Tuning a minibinder against an Actinomycetes SRPBCC family protein

The starting design was a 64-residue, three-helix minibinder that lay with its middle helix against an SRPBCC family protein from Actinomycetes. Nothing here was measured: all structures and binding effects were computational predictions.

Target sequence: MSEQDYTTTIRVPATPSDVSAAVADVRGWWGTDVQGATSRVGDVFDYDVDGIHHSRIRVEEAVPGERVVWRVLENHLAFVQDQSEWVDTTIRFDLAPVDGGTELTFTHVGLVPSYECYDVCFDAWGFYIRTSLDELIRTGVGRPHRSGENGPREEDVRAMLAQ

Starting design: MSVSEAVRLIRRLIRKRVRRRARRRDNDDDERRLVKKELIKYLKLLYIFMIAGRDIAFERMRRR

Modelled complex:
Amino acid sequence: MSEQDYTTTIRVPATPSDVSAAVADVRGWWGTDVQGATSRVGDVFDYDVDGIHHSRIRVEEAVPGERVVWRVLENHLAFVQDQSEWVDTTIRFDLAPVDGGTELTFTHVGLVPSYECYDVCFDAWGFYIRTSLDELIRTGVGRPHRSGENGPREEDVRAMLAQ
Amino acid sequence: MSVSEAVRLIRRLIRKRVRRRARRRDNDDDERRLVKKELIKYLKLLYIFMIAGRDIAFERMRRR
Repeated sequence: MSEQDYTTTIRVPATPSDVSAAVADVRGWWGTDVQGATSRVGDVFDYDVDGIHHSRIRVEEAVPGERVVWRVLENHLAFVQDQSEWVDTTIRFDLAPVDGGTELTFTHVGLVPSYECYDVCFDAWGFYIRTSLDELIRTGVGRPHRSGENGPREEDVRAMLAQ
Repeated sequence: MSVSEAVRLIRRLIRKRVRRRARRRDNDDDERRLVKKELIKYLKLLYIFMIAGRDIAFERMRRR
């Protein structure tokens, strides 16, 4: 592999066990309408952003306080031609205790800069991991996507195109 | 508006822009290609809007 997989690291003032529990609470930071169980090895769940993005994911590893590992089984992104980019990739949450808390390293193995989706997925994972999950851990309230709520107003759409 | 409504509006506005520039064209394949290219750009913005909100989506647009 010549390219670097997407990765980001956060430090939070919580035990590794509490961090892995927060990761498993996928509805708390990624999507409120996620369908399926999200915590045990073998669980399969579906994430959806109003049809623009759909991902079906299996929990491959769930070791409290150490790591959570997901496998992407199916994926759809409305803004890419190659629908295979996420399929069979691995999403890792690796935890290490540090002074005052836990260091969480998030890695999407197989998500590389040459992919059509990378620039958008970079921003999306940055938001979800560095803002939403971080806030869930620190405050108990994340910023998951809420299906069917508050889409753009017509003026927002027109503003997008006026640029 | 719903995501479906937003996508329909985006596509309509792009088509108007492309047809205005194309004058009278015999090749609908060129129009379709241009509309698709533009649509991808705005679907990316819409996705970030749905996930992270208006301010973050428009900040991304300014950076690009």

On binder helix 2, Tyr47 sat among target Val49, Ile52, Phe79 and Val120 and hydrogen bonded to target His53, while binder Phe49 lay against target Pro152, Asp156 and Met160. Helix 1 covered target Val157 and Leu161, and arginines on helix 3 paired with target Asp119, Asp123 and Asp156. Each variant was built on the best design so far, called the reference, and compared with it.

1. Following L43M/Y47I/F58M, predicted affinity fell sharply relative to the starting design. Binder Ile47 reached only target Val120 and Ala124, giving up the tyrosine's broad packing and its hydrogen bond to target His53. Binder Met43 shifted from target Ala78 to Ile52 and Phe79, and binder Met58 found no stable partner. Losing the aromatic contacts plausibly hurt, though no swap was isolated.

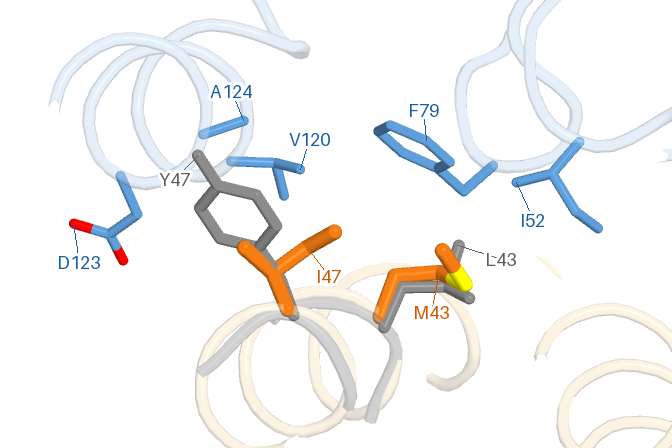
Y47I and L43M near target Ile52, Phe79 and Val120, with the old binder laid onto the new pose, old side chains gray, new ones orange and target residues blue. Each close-up shows one of several predicted models, with close polar atoms joined by dashes; the text counts only contacts that most of the models share.

2. Y42F/M50L/F58M was predicted to leave binding about as tight, so the reference stayed. Binder Phe42 rested on target Val157 and Met160, and binder Leu50 kept the backbone hydrogen bond to target His145. Binder Met58 traded target Ala159 and Met160 for Asp156, so the ring at 58 was dispensable in this combination.

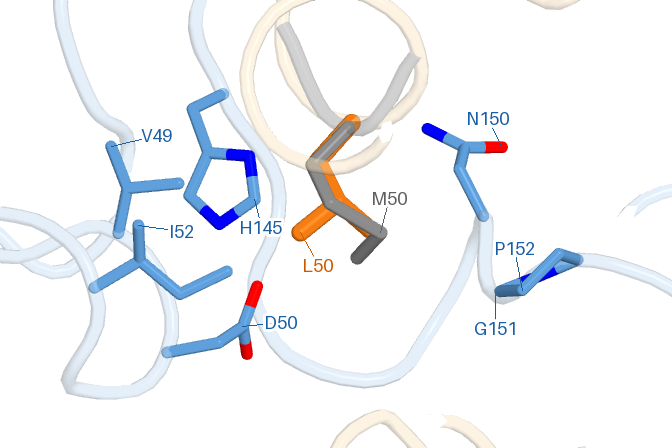
M50L beside target Val49, His145 and Gly151.

3. For I40V/I51V/F58M, the computed verdict was strongly unfavorable. Binder Val40 still met target Phe79, but binder Val51 exchanged target Val49 for Ala124, and binder Met58 only grazed target Asp156. Binder Ile48 and Ile56 also lost packing, suggesting that the swaps together loosened the hydrophobic fit.

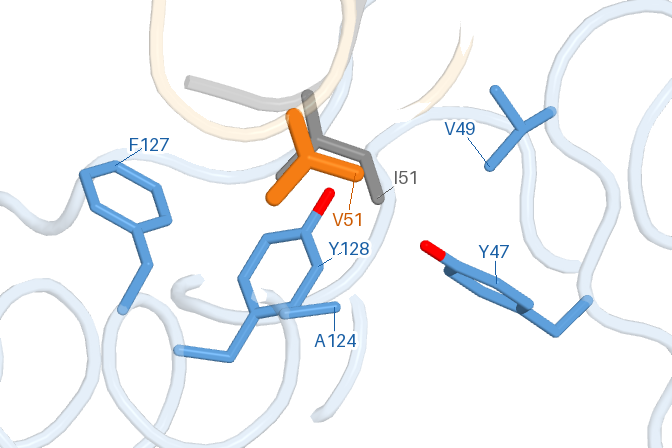
I51V among target Val49, Ala124, Phe127 and Tyr128.

4. The Y42R/R60K/R63N swaps hardly altered predicted affinity and were not kept. Binder Arg42 preserved the tyrosine's packing against target Met160 and Leu161 and hydrogen bonded to that methionine's backbone. Binder positions 60 and 63 gave up their salt bridges to the target's Asp119/Asp123 patch, so those pairs either mattered little or were compensated.

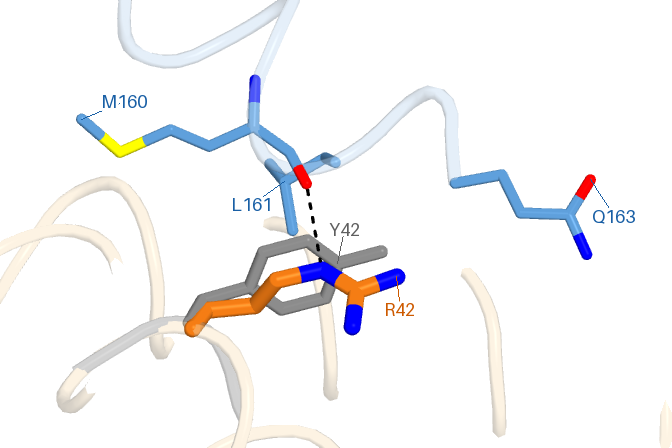
Y42R beside target Met160, Leu161 and Gln163.

5. Modelled affinity decreased following Y42N/M50R. Binder Asn42 kept target Leu161 but lost Met160. Binder Arg50 replaced the backbone bond to target His145 with a salt bridge to target Asp50 and hydrogen bonds to the target backbone at Glu149 and Asn150. Polar groups pay to shed water, which may be why these new bonds did not cover the losses.

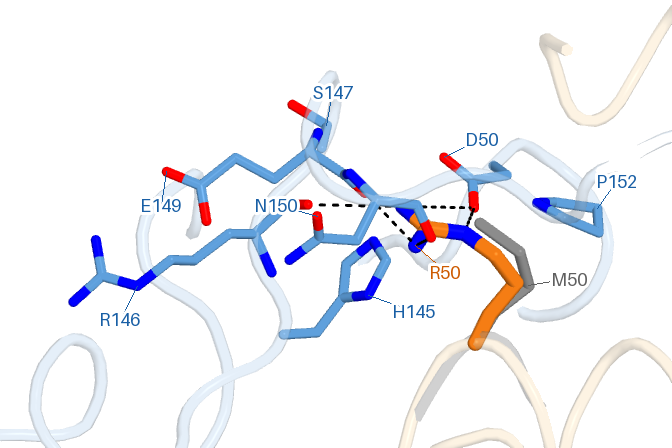
M50R near target Asp50, His145, Glu149 and Asn150.

6. I10A/I51T/R60M was predicted to leave the binder holding the target more tightly, and it became the reference. Binder Ala10 kept target Leu161 but not Val157, and binder Thr51 kept target Val49 and Tyr128 but not Phe127. Binder Met60 merely brushed target Val120 and Asp123, and the salt bridges from binder positions 44 and 60 disappeared. Meanwhile binder Ile14 gained target Leu161, and binder Tyr42 gained target Val157. The small alanine may have let these neighbors settle closer, but the contacts explained the gain only partly.

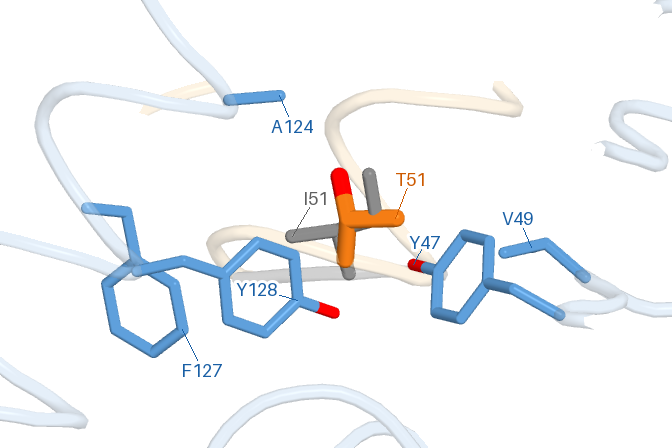
I51T among target Val49, Phe127 and Tyr128.

7. For Y42F/I56A, the predicted verdict was favorable, and both swaps were carried into the new reference. Binder Phe42 covered target Val157, Met160 and Leu161 just as the tyrosine had, while binder Ala56 gave up a marginal contact with target Phe127. Dropping a hydroxyl could suit that greasy patch, but Y42F had also been part of neutral variant 2, and no new contact accounted for the improvement.

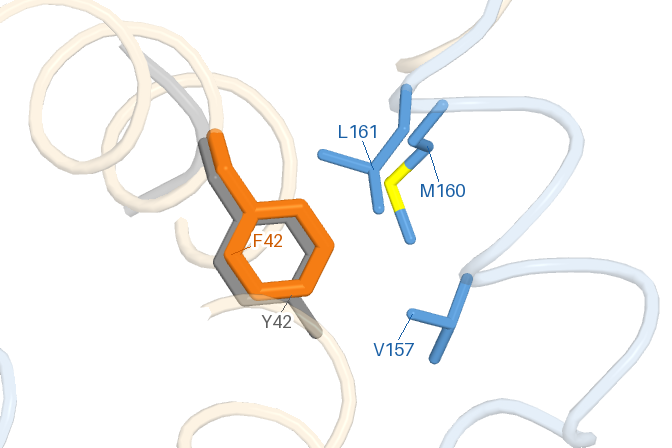
Y42F against target Val157, Met160 and Leu161.

8. Within the binder, K36F/F49M lowered the expected affinity. Binder Phe36 lost the lysine's glancing contact with target Gln81. Binder Met49 retained target Pro152, Asp156 and Met160, but binder Ile48 came off target Ala124 and binder Phe58 off target Met160. A flexible chain at 49 may have supported the surrounding packing less well than a ring.

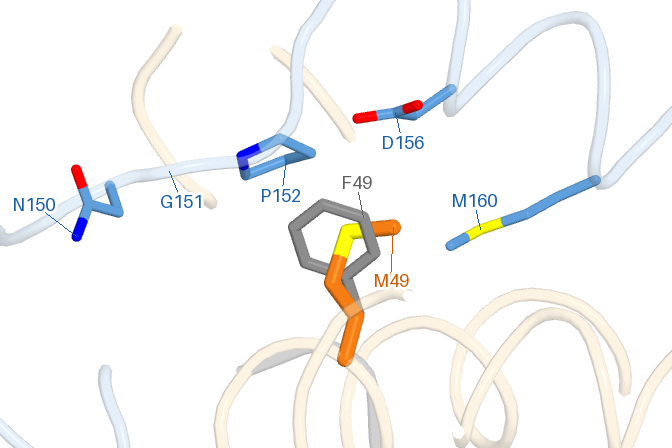
F49M near target Pro152, Asp156 and Met160.

9. Predicted affinity dropped steeply following V3F/L46P/R54Y. The binder could not be placed reliably, so its new contacts were unknown. Previously, binder Val3 had touched target Asp50 and Ile52, binder Leu46 had spanned target Ile52 and Pro152, and binder Arg54 had paired with target Asp156. Proline, which breaks helical hydrogen bonding, was the natural suspect inside helix 2, though it was not tested alone.

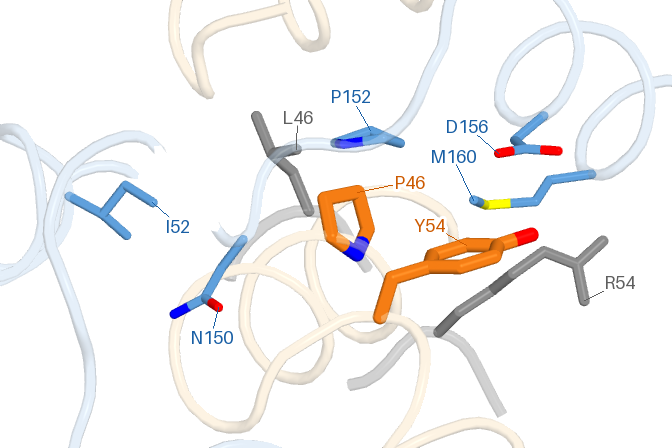
R54Y and L46P with target Ile52, Pro152 and Asp156.

10. A10N/K36L/F58M was expected to leave binding far weaker. Binder Asn10 only skimmed target Val157 and Leu161, a nonpolar surface with little to offer an amide. Neither Leu36 nor Met58 of the binder held a lasting contact, and binder Phe42 lost target Leu161. Poorer coverage of this target helix was a likely cause.

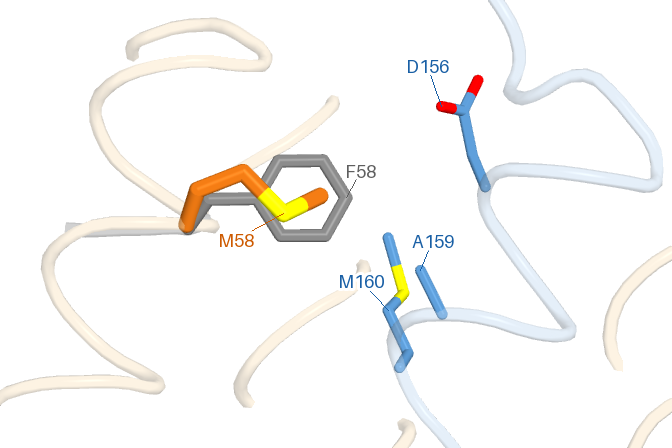
F58M with target Asp156, Ala159 and Met160.

11. For F49W/M61A, the computed verdict was neutral, and the reference stood. Binder Trp49 kept the phenylalanine's partners and added a hydrogen bond to the backbone of target Asn150. Binder Ala61 left target Ala159 and Met160 for Gln163, which other binder residues also picked up. The larger ring evidently fitted, and gains and losses may have cancelled.

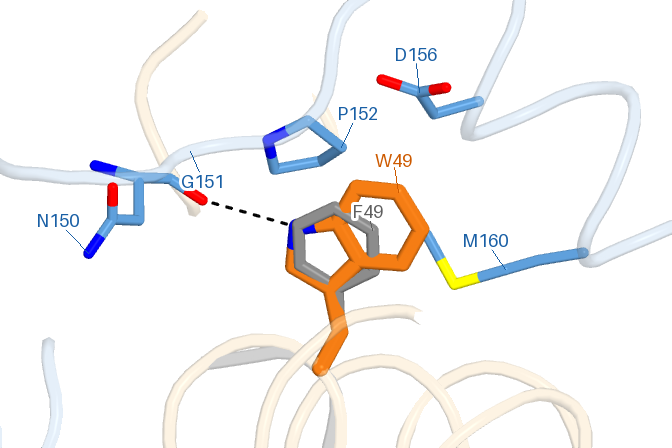
F49W beside target Asn150, Pro152, Asp156 and Met160.

12. The A6F/L45F/R64D swaps reduced the binder's predicted affinity. Binder Phe6 pressed more fully against target Pro152 and Val157, binder Phe45 stayed on target Met160, and binder position 64 remained unengaged. However, binder Met1 lost target Pro152 and Glu154, including its backbone hydrogen bond to the proline. The new ring at 6 may have displaced the binder's N-terminus.

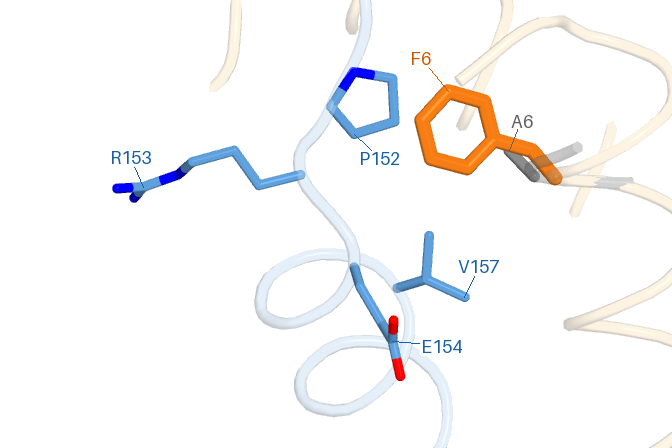
A6F near target Pro152, Glu154 and Val157.

13. Computed affinity decreased greatly following M1S/I14Y/E38T. Binder Ser1 lost the methionine's backbone bond to target Pro152 and its packing there and on target Glu154, barely reaching target Asp50 instead. Binder Tyr14 stayed on target Leu161, which binder Thr38 just grazed, and binder Phe58 lost target Met160. As in variant 12, a released N-terminus accompanied the decline, suggesting that it served as an anchor.

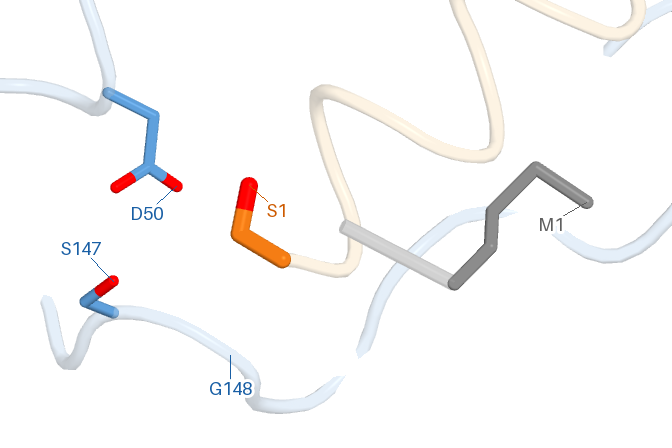
M1S near target Asp50, Ser147 and Gly148, with the old binder laid onto the new pose.

14. V7R/R64L was modelled as binding about as tightly and was not adopted. Neither binder position had a steady partner before. Afterward, binder Arg7 only brushed target Ala78, as binder Leu64 did target Gln163, consistent with both lying at the margin of the interface.

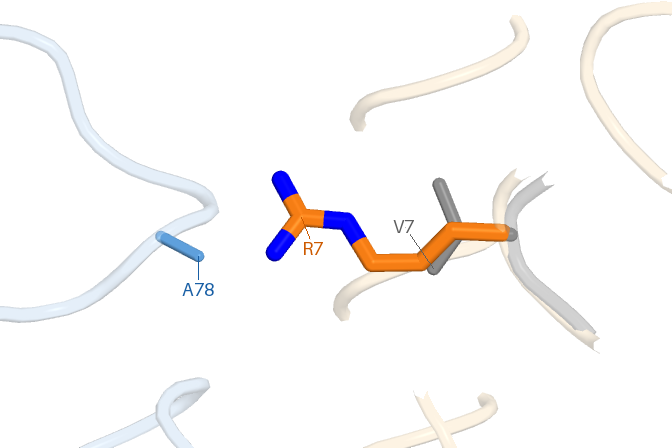
V7R beside target Ala78.

15. For F42M/L43I/R54H, the predicted verdict was heavily unfavorable. No dependable pose emerged, so contacts could not explain it. The swaps removed the binder's ring on target Val157, Met160 and Leu161, its leucine on target Ala78 and its arginine paired with target Asp156. Variant 9 had also replaced binder Arg54, which hinted at a role for that salt bridge without establishing one.

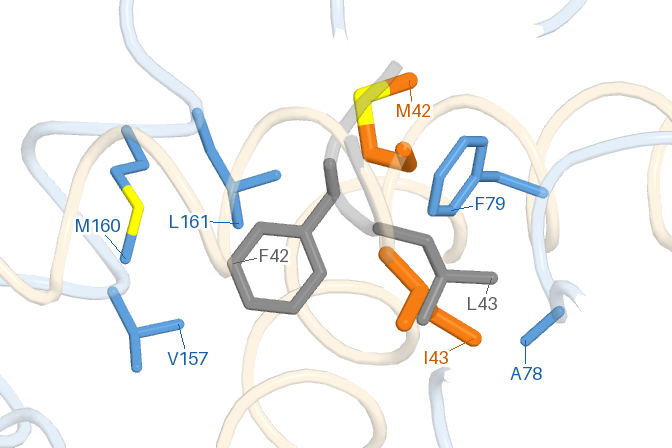
L43I and F42M near target Ala78, Phe79, Val157 and Met160, with the variant laid onto the earlier design's pose.

16. Within the binder, M1L/I40R left predicted affinity essentially unchanged, and the reference was retained. Binder Leu1 preserved the backbone bond to target Pro152 and lay along target Pro152, Arg153 and Glu154, so another sizable hydrophobic residue could apparently do the methionine's job. Binder Arg40 kept target Phe79 and added Gln81.

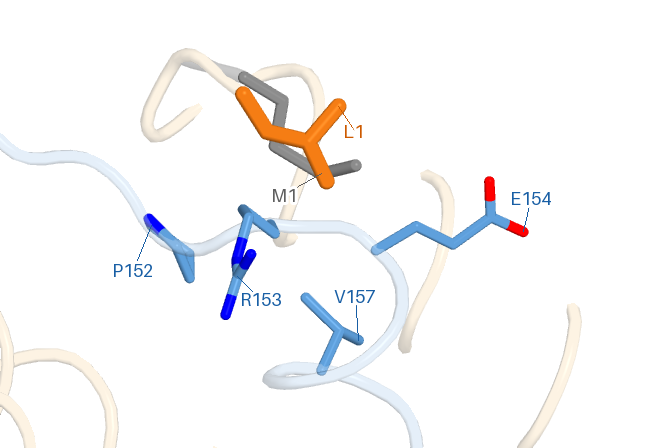
M1L along target Pro152, Arg153 and Glu154.

17. Predicted affinity decreased following I40R/F49W, although each swap had appeared in a neutral variant. Binder Arg40 reached target Phe79, Val80 and Gln81, and binder Trp49 again bonded to the backbone of target Asn150. But binder Met50 lost its backbone bond to target His145, binder Met1 lost target Glu154, and binder Thr51 slid from target Val49 toward Ala124 and Phe127. The two bulkier residues may together have shifted helix 2.

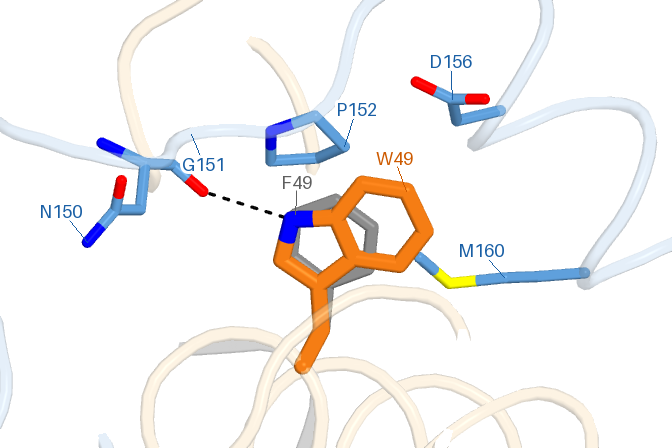
F49W near target Asn150, Gly151, Pro152 and Met160.

The best design overall was variant 7, carrying I10A/Y42F/I51T/I56A/R60M. It was predicted to bind better than the start, with a confidently modelled interface.

Final design: MSVSEAVRLARRLIRKRVRRRARRRDNDDDERRLVKKELIKFLKLLYIFMTAGRDAAFEMMRRR

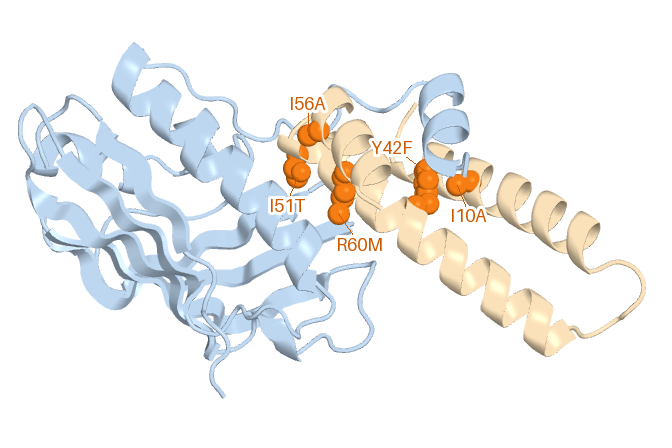
The final complex, with the target pale blue, the binder pale orange and side chains that differ from the start as orange spheres.

For this target, the predictions favored a largely hydrophobic middle helix, with binder Tyr47 bonded to target His53, binder Leu46 between target Ile52 and Pro152, and an aromatic ring at binder position 49. The target's Val157/Met160/Leu161 patch was best served by designs with binder Phe42, a small Ala10 and Phe58, although Arg42 and Met58 each passed in one combination. They also favored methionine or leucine at binder position 1, and intact backbone hydrogen bonds from positions 1 and 50 to target Pro152 and His145, respectively. Binder Thr51, Ala56 and Met60 arrived in successful groups, with no individual credit.

Salt bridges to target Asp119 and Asp123 looked negotiable, whereas binder Arg54 opposite target Asp156 seemed safer to keep. With the caveat that swaps always came in groups, the predictions argued against proline in helix 2, a smaller residue at 47, asparagine facing the nonpolar patch, crowding the N-terminus, and assuming that separately tolerated swaps would combine safely.